# Side-chain changes in an antibody Fv directed at a RidA family protein

The target was a RidA family protein from Actinomycetes: MAGTTSTVDGVVTHVGDAYGQTLTAFGIALDALERCGSGPSDVVQARMYVTDMALQEEVGRAHRGLFGEVRPVATMVAVAGLAHPDHLVEVELTAYRDPA

The starting Fv had heavy (H:) and light (L:) chains, each numbered sequentially: VH: DVQLQESGPSLVKPSQTLSLTCSVTGDSITIGSWSWIRKFPGNRLEYMGFVHYDGDTDYNPSLKSRISITRDTSKNQYYLDLNSVTTEDTATYYCANRYLSYWGQGTLVTVSA VL: DIVLTQSPATLSVTPGNSVSLSCRASQSVGLLLHWYQQKSHESPRLLIKYAILLQSGIPSRFSGSGSGTDFTLSINSVETEDFGMYFCQQLESSPFTFGGGTKLEIK

Folding the sequences together gives this model.
């Protein structure tokens, strides 16, 4: 999966709101997975790129609400910046459905 | 645009099998997952089950002994079979994708002697 | 099975006023809750995904909030086209149960 941010129709949404940006970015990523028949329970890895590790709690709260605490494997990395100065977070999801 | 259309009998006798077809256009059923939902008189909705793109199924446990969801990828259709019906199975039946963003129009099936 | 309790069962409102509809889960579902609208003689329509995210094509007067066990669907300035049934659905665990619905009707 390519990285996803809170940009909707070319406009950054939830400026200054890490929780809102994270949920919007995950929502866009989940929409793509759902077209393929996967959903939150099929996500095995989530990566969250943040502009500041102080955002960890709000980004983590969004992650827990969608995926729970014990699954998927989650990585959060601080980066010097993202493509748009108002972006606080970018997310990537990897999904896998175990064959029966 | 994705469209789903239910078809099948509107009247079924008790103890028989209710069989419905969902025809999907605008997308392939070999991608995604496809479900059946029913709405009882009195506005109660029940999730019945879905079939994955690879043929695996998930069924509501309350129906597991009676329900079968299958597909024919060459016709781009998937099917509901509900065995041993009673009058309590009278409902409007909907086909929809798994995450319920696309719904068929619904078909009323009455179970009556 | 996770039980979803919607309240009130019926809500009467004058067009132009705002309303809130409640959905309470018998156990936590995190954010895995969707909201649907069903008007008379129509199929259900997805309004809100994952408790909060507005579905494409849905007017911005609709919004969702909550997490865990308590969820709210809000309609700011109700329009005549909004009358009908509203259902919540949890997607935490199969079977993916629905609430009993709230009927929104003209006062």
């Amino acid at each position: 999966m390519a990285g996803t941010t809170s940009t909707v129709d070319g406009v950054v949404t939830h400026v200054g709101d890490a929780y809102g940006q994270t949920l919007t970015a995950f929502g866009i990523a989940l929409d793509a997975l759902e077209r393929c028949g996967s959903g939150p329970s099929d996500v095995v890895q989530a990566r969250m790129y943040v502009t500041d590790m102080a955002l960890q709690e709000e980004v983590g709260r969004a992650h827990r609400g969608l995926f729970g605490e014990v699954r998927p494997v989650a990585t959060m990395v601080a980066v010097a910046g993202l493509a748009h100065p108002d972006h606080l977070v970018e997310v990537e999801l990897t999904a896998y459905r175990d064959p029966a | 645009d994705v469209q789903l259309q239910e078809s099948g009998p509107s009247l079924v006798k008790p103890s028989q099998t209710l069989s419905l077809t969902c025809s999907v256009t605008g997308d392939s059923i070999t991608i995604g997952s496809w479900s059946w939902i029913r709405k009882f008189p009195g506005n109660r909705l029940e999730y019945m089950g879905f079939v994955h793109y690879d043929g695996d199924t998930d069924y509501n446990p309350s129906l597991k002994s009676r329900i079968s969801i299958t597909r024919d990828t060459s016709k781009n259709q998937y099917y509901l079979d509900l065995n041993s019906v009673t009058t309590e199975d009278t409902a409007t039946y909907y086909c929809a994708n798994r995450y319920l963003s696309y719904w068929g129009q619904g078909t009323l099936v009455t179970v009556s002697a | 099975d996770i039980v979803l309790t919607q309240s009130p069962a019926t809500l009467s409102v004058t067009p132009g006023n705002s309303v809130s509809l409640s959905c309470r889960a018998s156990q936590s579902v995190g954010l895995l809750l969707h909201w649907y609208q069903q008007k008379s003689h129509e199929s259900p329509r997805l309004l809100i995904k994952y408790a909060i995210l507005l579905q494409s094509g849905i007017p911005s007067r609709f919004s969702g909030s909550g997490s865990g066990t308590d969820f709210t669907l809000s309609i700011n300035s109700v329009e005549t086209e909004d009358f009908g049934m509203y259902f919540c659905q949890q997607l935490e665990s199969s079977p993916f149960t629905f609430g009993g619905g709230t009927k929104l009707e003209i006062k």

All structures and binding outcomes here were computed rather than measured, and may be mistaken.

## The light chain at L66 and the heavy chain at R97

Round 1 introduced L:L32M/L:Y50L, which ranked far worse than the start. On the target, whose residues carry no prefix, P40 and L66 had supported both original side chains, while L:Y50 had also touched L30 and hydrogen-bonded to E34. The variant could not be placed reliably. Leucine lacks tyrosine's broad ring and hydroxyl, a plausible cost, although the methionine may have contributed.

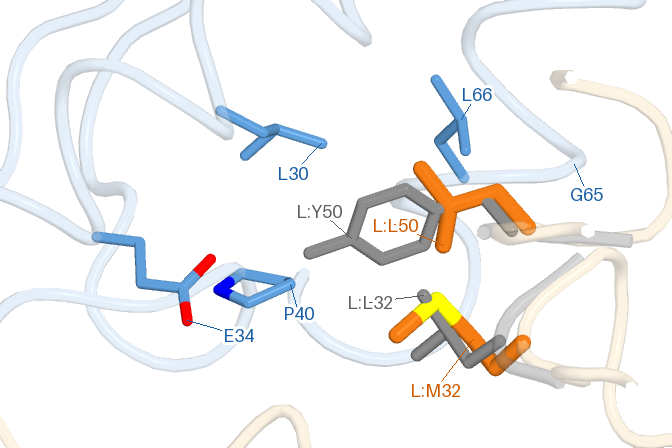
L:Y50L/L:L32M near L30, E34, P40 and L66, with old side chains in gray, new ones in orange and target residues in blue. The close-ups each come from a single predicted structure, whose polar contacts are dashed; some don't hold up in repeat predictions, and the text doesn't count them.

In round 2, H:H52E/L:G30I ranked worse. In CDR-H2, glutamate replaced histidine's hydrogen bond and packing against R97 with a salt bridge, but H:D54 and H:D56 lost their own bridges to that arginine, and the positive H:R98 came close to it. The isoleucine in CDR-L1 gained packing on G65, L66 and F67 as L:L31 left L23. The new contacts thus appeared to come at the expense of existing ones.

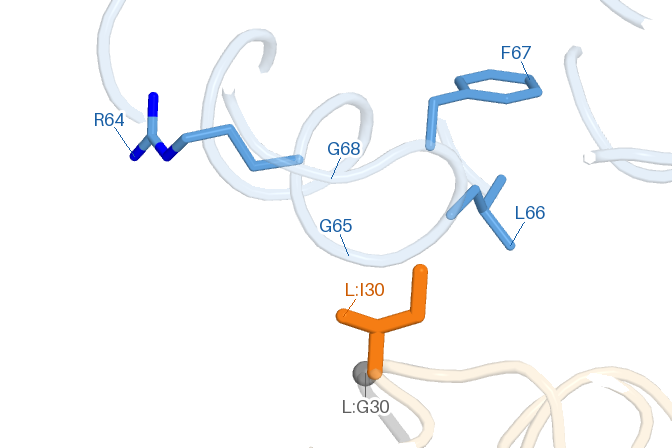
L:G30I beside target G65, L66 and F67.

## CDR-H3 and the loop from G37 to G39

The changes of round 3, H:Y99F/L:S94K, ranked better and gave the new parent sequence. Removing the hydroxyl cost a hydrogen bond to the G39 backbone, but the ring kept its packing on E34, S38 and G39 and extended it to G37. H:S33 also gained a hydrogen bond to the G37 backbone. Neither residue at L:94 made steady contact, so a closer fit against this glycine-rich loop seemed the likelier explanation, though the changes were not tested separately.

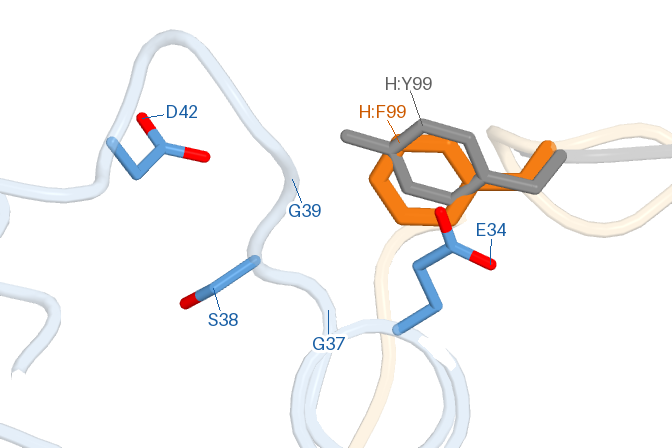
H:Y99F with target E34, G37, S38 and G39.

## The light chain against the helices

Round 4 paired H:H52E/L:I52W and ranked far worse than the parent sequence. The tryptophan in CDR-L2 lay against L23, as isoleucine had, so its bulk found no new partner. This time H:E52 scarcely reached R97, the H:D54 salt bridge disappeared, and H:S33 and H:Y53 lost contacts with G37, suggesting a loosened heavy-chain interface.

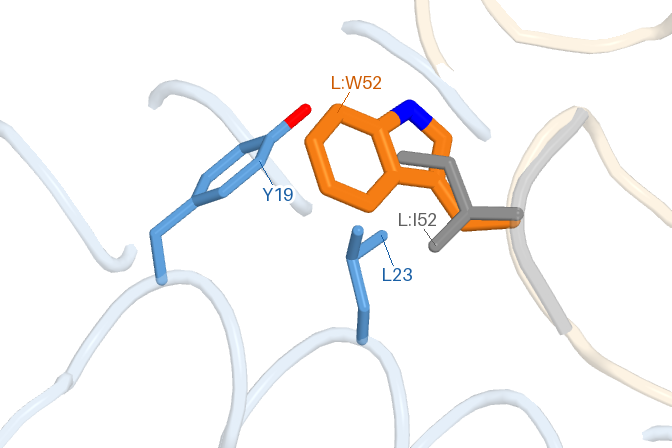
L:I52W near target Y19 and L23.

With L:L32Q/L:L53I, round 5 also ranked far worse. Glutamine exchanged leucine's packing on P40 and L66 for a hydrogen bond to the L66 backbone. L:I53 retained L23 and added G27, while H:F99 slipped off G37. A polar amide was probably a poor substitute for leucine over the nonpolar P40 and L66.

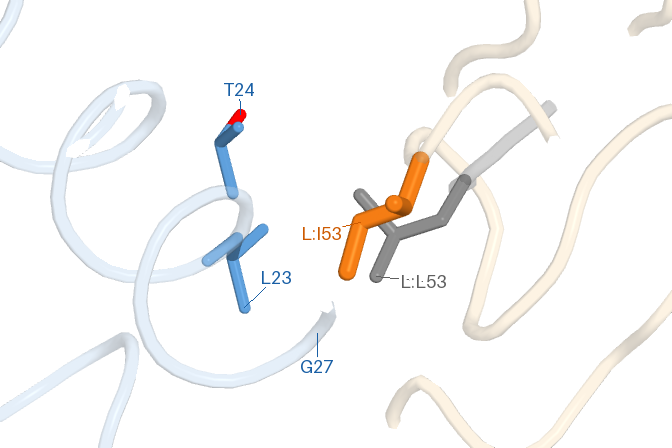
L:L53I alongside target L23, T24 and G27.

Round 6 tested H:D27W/L:L31H, and the design ranked far worse. The tryptophan reached R35 from a CDR-H1 position that had lacked steady contact. L:H31 preserved the backbone hydrogen bond with G65 and added a bond to Y19, but no longer rested on L66. The helical surface may have preferred an aliphatic side chain to an extra polar interaction.

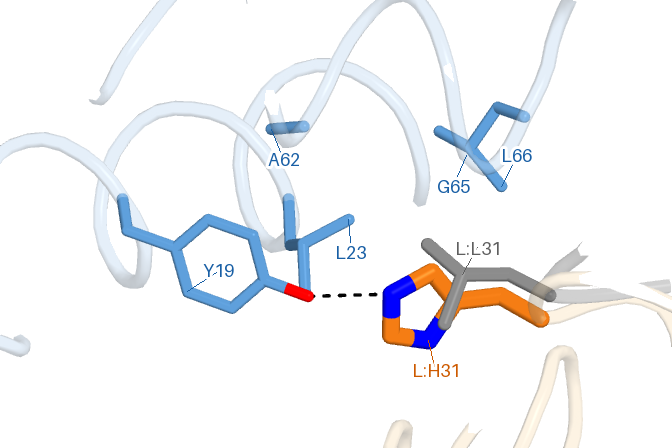
L:L31H among target Y19, L23, G65 and L66.

The combination H:S33D/L:K49M/L:Y50E ranked far worse in round 7. No dependable binding geometry emerged, leaving only the old contacts to interpret. Methionine could not reproduce the salt bridges from the framework residue L:K49 to D31 and E34, and glutamate put negative charge where tyrosine had bonded to E34. Aspartate, unlike serine, could not normally donate a hydrogen bond to the G37 backbone. Any of these might have been costly.

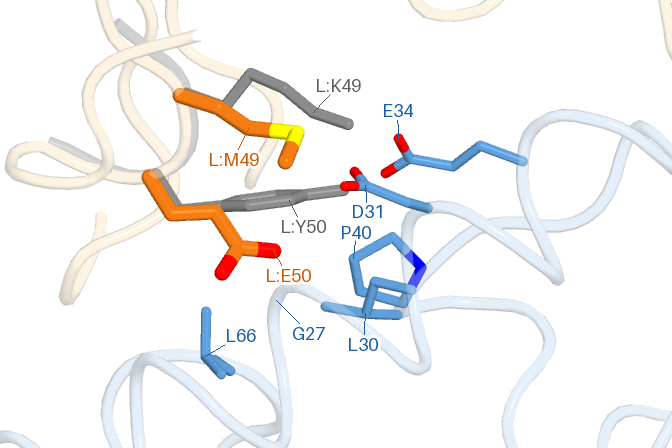
L:Y50E/L:K49M laid onto the parent sequence's pose, near target L30, D31, E34 and L66.

Round 8 brought H:T57A/L:I52Q, which ranked better and was carried forward. Glutamine maintained isoleucine's contact with L23, and it both packed against Y19 and hydrogen-bonded to it. Its methylene groups and terminal amide plausibly suited this mixed nonpolar and polar site. H:57 made no lasting target contact before or after, although an indirect contribution remained possible.

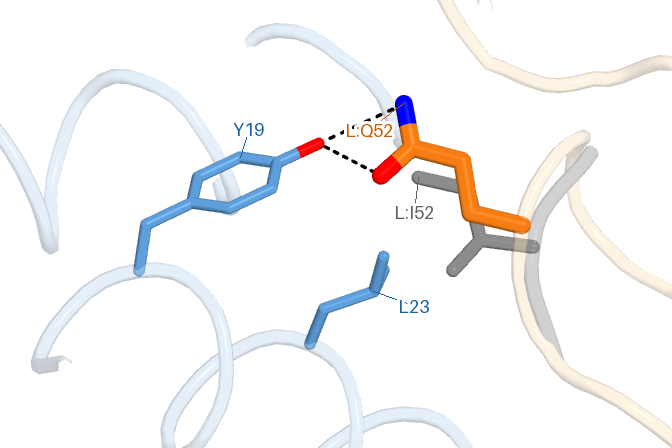
L:I52Q next to target Y19 and L23.

Against this new parent sequence, H:H52E/L:K49N ranked worse in round 9. The shorter, neutral asparagine offered a hydrogen bond to D31 in place of lysine's salt bridges to D31 and E34, presumably a poorer match for an acidic patch. H:E52 formed a salt bridge with R97, but H:S33 and H:Y53 again lost their hold on G37.

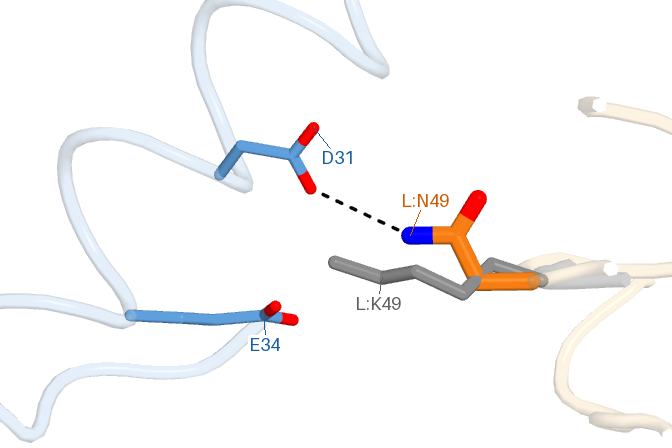
L:K49N facing target D31 and E34.

Round 10 combined L:L31I/L:Y50H/L:Q52E and ranked far worse. L:I31 kept G65 and L66 but lost L23. The smaller ring of L:H50 retained only L66, giving up L30, P40 and the bond to E34. L:E52 still packed as glutamine had, without the hydrogen bond to Y19. Elsewhere, L:E92 approached the similarly charged E69. The result probably reflected these accumulated defects, which a new backbone bond between H:G32 and R35 did not offset.

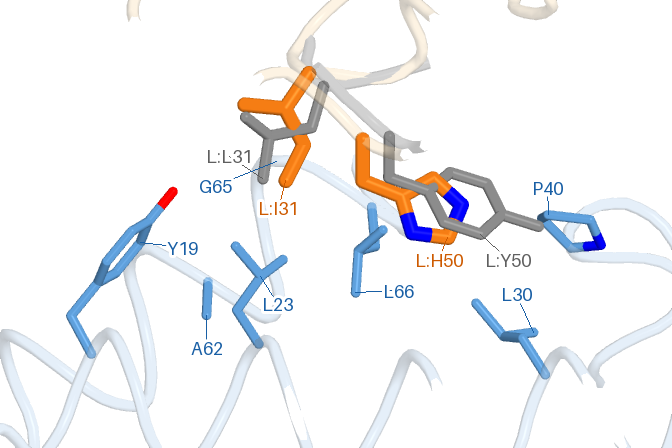
L:L31I/L:Y50H with target L23, L30, P40, G65 and L66.

## CDR-H2 at the target's tail and the light chain at L23

In round 11, H:H52N/H:L100A ranked about level with the parent sequence and was not retained. Asparagine abandoned histidine's contacts with R97 and only grazed G37, while H:100 remained without a steady partner. The salt bridges to R97 and the bond from L:Y50 to E34 were lost. However, the backbones of H:T30 and H:I31 now bonded to R97, and H:Y53 to the D98 backbone. The tail apparently could be held in more than one way.

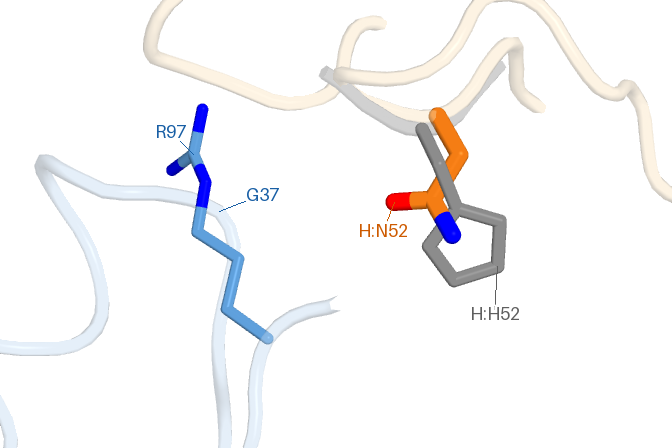
H:H52N near target G37 and R97.

The round 12 variant, H:I31M/H:Y102D/L:L31Q, ranked far worse. Neither heavy-chain change altered its own contacts: H:31 still brushed R35 through G37, and H:102 still had no steady partner. Like histidine in round 6, L:Q31 bonded to Y19 and left L66. L:Q52 meanwhile lost its contacts with Y19, which suggested that the glutamines competed for the same partner.

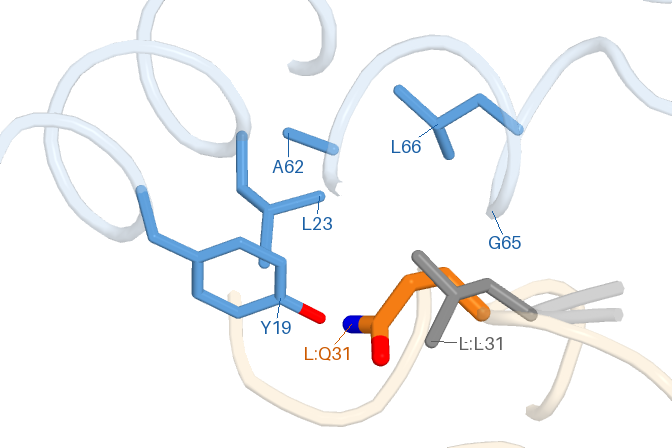
L:L31Q among target Y19, L23, G65 and L66.

Round 13 introduced H:S33A/H:D58Y/L:F96Y, which ranked better and became the parent sequence. Alanine surrendered serine's hydrogen bond to G37, and H:H52 lost its bond to R97. In exchange, H:Y58 packed against the terminal A100, where aspartate had made no steady contact, and H:F50 joined it. H:N97 and H:S101 gained hydrogen bonds to E34, whereas L:96 had no lasting contact in either form. Aromatic packing on the tail and the bonds to E34 may have outweighed the losses, but no single change could be credited.

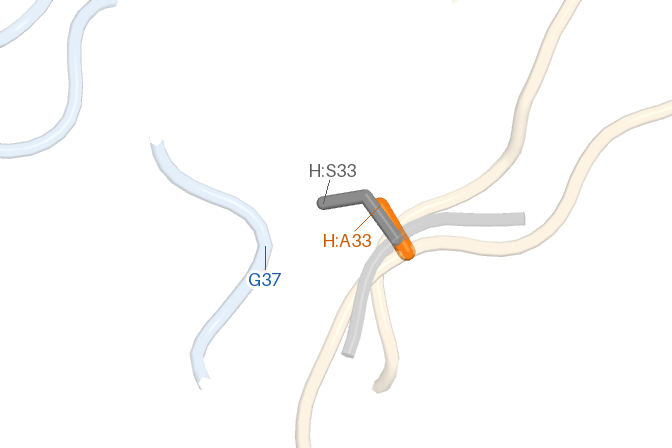
H:S33A beside target G37.

When round 14 applied H:D54N/H:D56Y/L:L53Y, the design ranked far worse. H:N54 traded the R97 salt bridge for a bond to the A100 backbone, and H:Y56 hardly reached A100, which aspartate had both bonded to and packed against. L:Y53 left L23 for T24, G27, I28 and D31. The recently gained contacts of H:F50, H:N97 and H:S101 also vanished. Broader coverage of the helix apparently did not compensate.

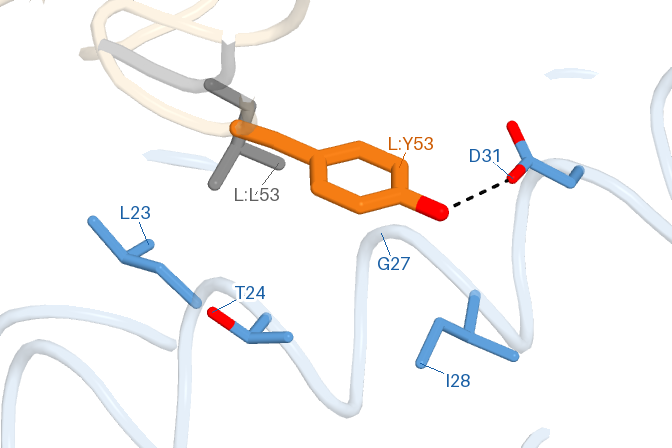
L:L53Y along target L23, T24, G27, I28 and D31.

Round 15, with H:Y53W/L:L31H/L:Q52W, likewise ranked far worse. H:W53 remained at the fringe of R97. L:H31 added Y19 and L23 and this time kept L66, so loss of L66 could not be a general explanation for variants at that position. L:W52 reached target H14 but lost glutamine's contacts with Y19, and L:L53 shifted from L23 to G27. Crowding by the rings was possible, but the contacts did not clearly explain so large a drop.

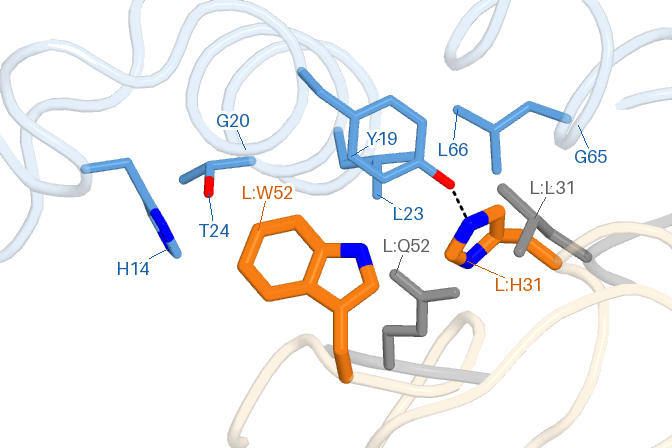
L:L31H/L:Q52W near target H14, Y19, L23, G65 and L66.

## The contacts at A100, E34 and G65

The pair H:F50K/H:F99H ranked worse in round 16. Lysine lost phenylalanine's packing on A100, and histidine kept E34 but lost S38 and G39. E34 also exchanged its hydrogen bonds with H:N97 and H:S101 for a bond with L:Y50. At both changed sites, a nonpolar ring seemed to cover the small target residues better than its polar replacement.

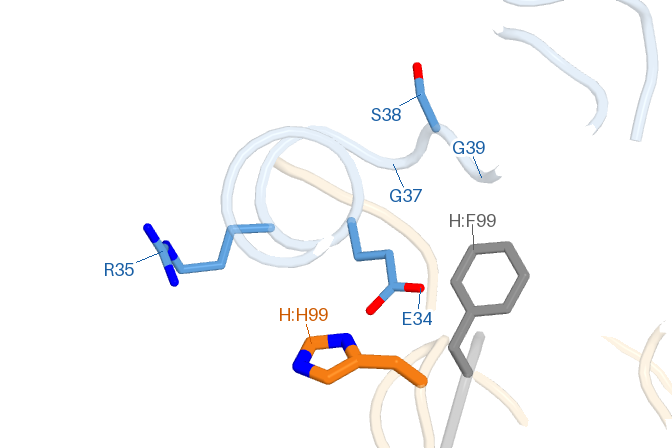
H:F99H with target E34, G37, S38 and G39.

In round 17, H:F50K/L:L31R ranked far worse. The complex could not be modelled with confidence. H:F50 had rested on A100, and L:L31 on G65 and L66. Because H:F50K had also appeared in the milder decline of round 16, suspicion fell on the long, charged arginine in a site that had accommodated leucine, although the comparison did not isolate it.

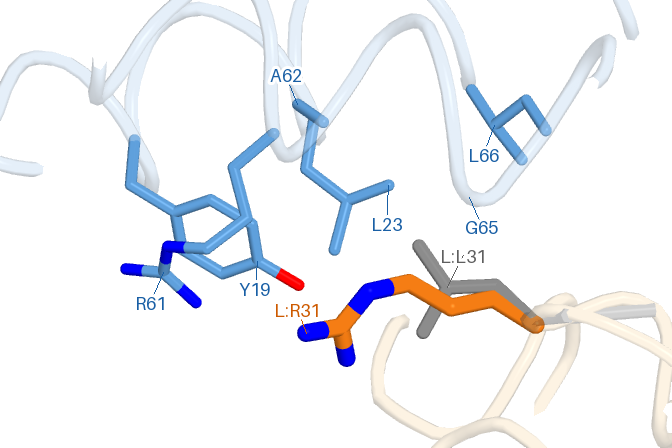
L:L31R laid onto the parent sequence's pose, near target Y19, L23, R61, G65 and L66.

## The interface as a whole

The best design came from round 13. It carried H:S33A/H:T57A/H:D58Y/H:Y99F and L:I52Q/L:S94K/L:F96Y, ranked far better than the start, and had a confidently predicted interface.

Its sequence was: VH: DVQLQESGPSLVKPSQTLSLTCSVTGDSITIGAWSWIRKFPGNRLEYMGFVHYDGDAYYNPSLKSRISITRDTSKNQYYLDLNSVTTEDTATYYCANRFLSYWGQGTLVTVSA VL: DIVLTQSPATLSVTPGNSVSLSCRASQSVGLLLHWYQQKSHESPRLLIKYAQLLQSGIPSRFSGSGSGTDFTLSINSVETEDFGMYFCQQLESKPYTFGGGTKLEIK

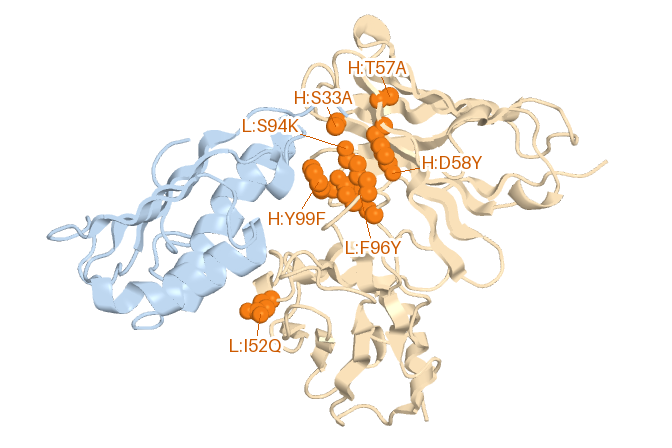
The final complex, with the target in pale blue, the binder in pale orange and side chains that differ from the start as orange spheres.

Over the target's helices, the predictions favored nonpolar coverage: leucines at L:31 and L:32 against G65, L66 and P40, tyrosine at L:50 across L30, P40 and L66, and leucine at L:53 against L23. Beside this patch, they favored lysine at L:49 for the acidic D31 and E34, and glutamine at L:52 for Y19.

In the heavy chain, the preferred design placed phenylalanine at H:99 over E34, S38 and G39, with H:N97 and H:S101 bonding to E34. H:R98, which was never varied, engaged G37 and D42. At the tail, H:H52 and the acidic H:D54 met R97, while H:D56 and the aromatic H:F50 and H:Y58 gathered around A100.

The predictions disfavored designs that replaced the light-chain leucines or L:Y50, removed the charge at L:49, or put tryptophan at L:52, glutamate at H:52 or lysine at H:50. Since changes always came in groups, each preference remained an inference. Overall, a new hydrogen bond or a larger side chain seldom improved predicted binding when established packing or charge pairing was lost along with it.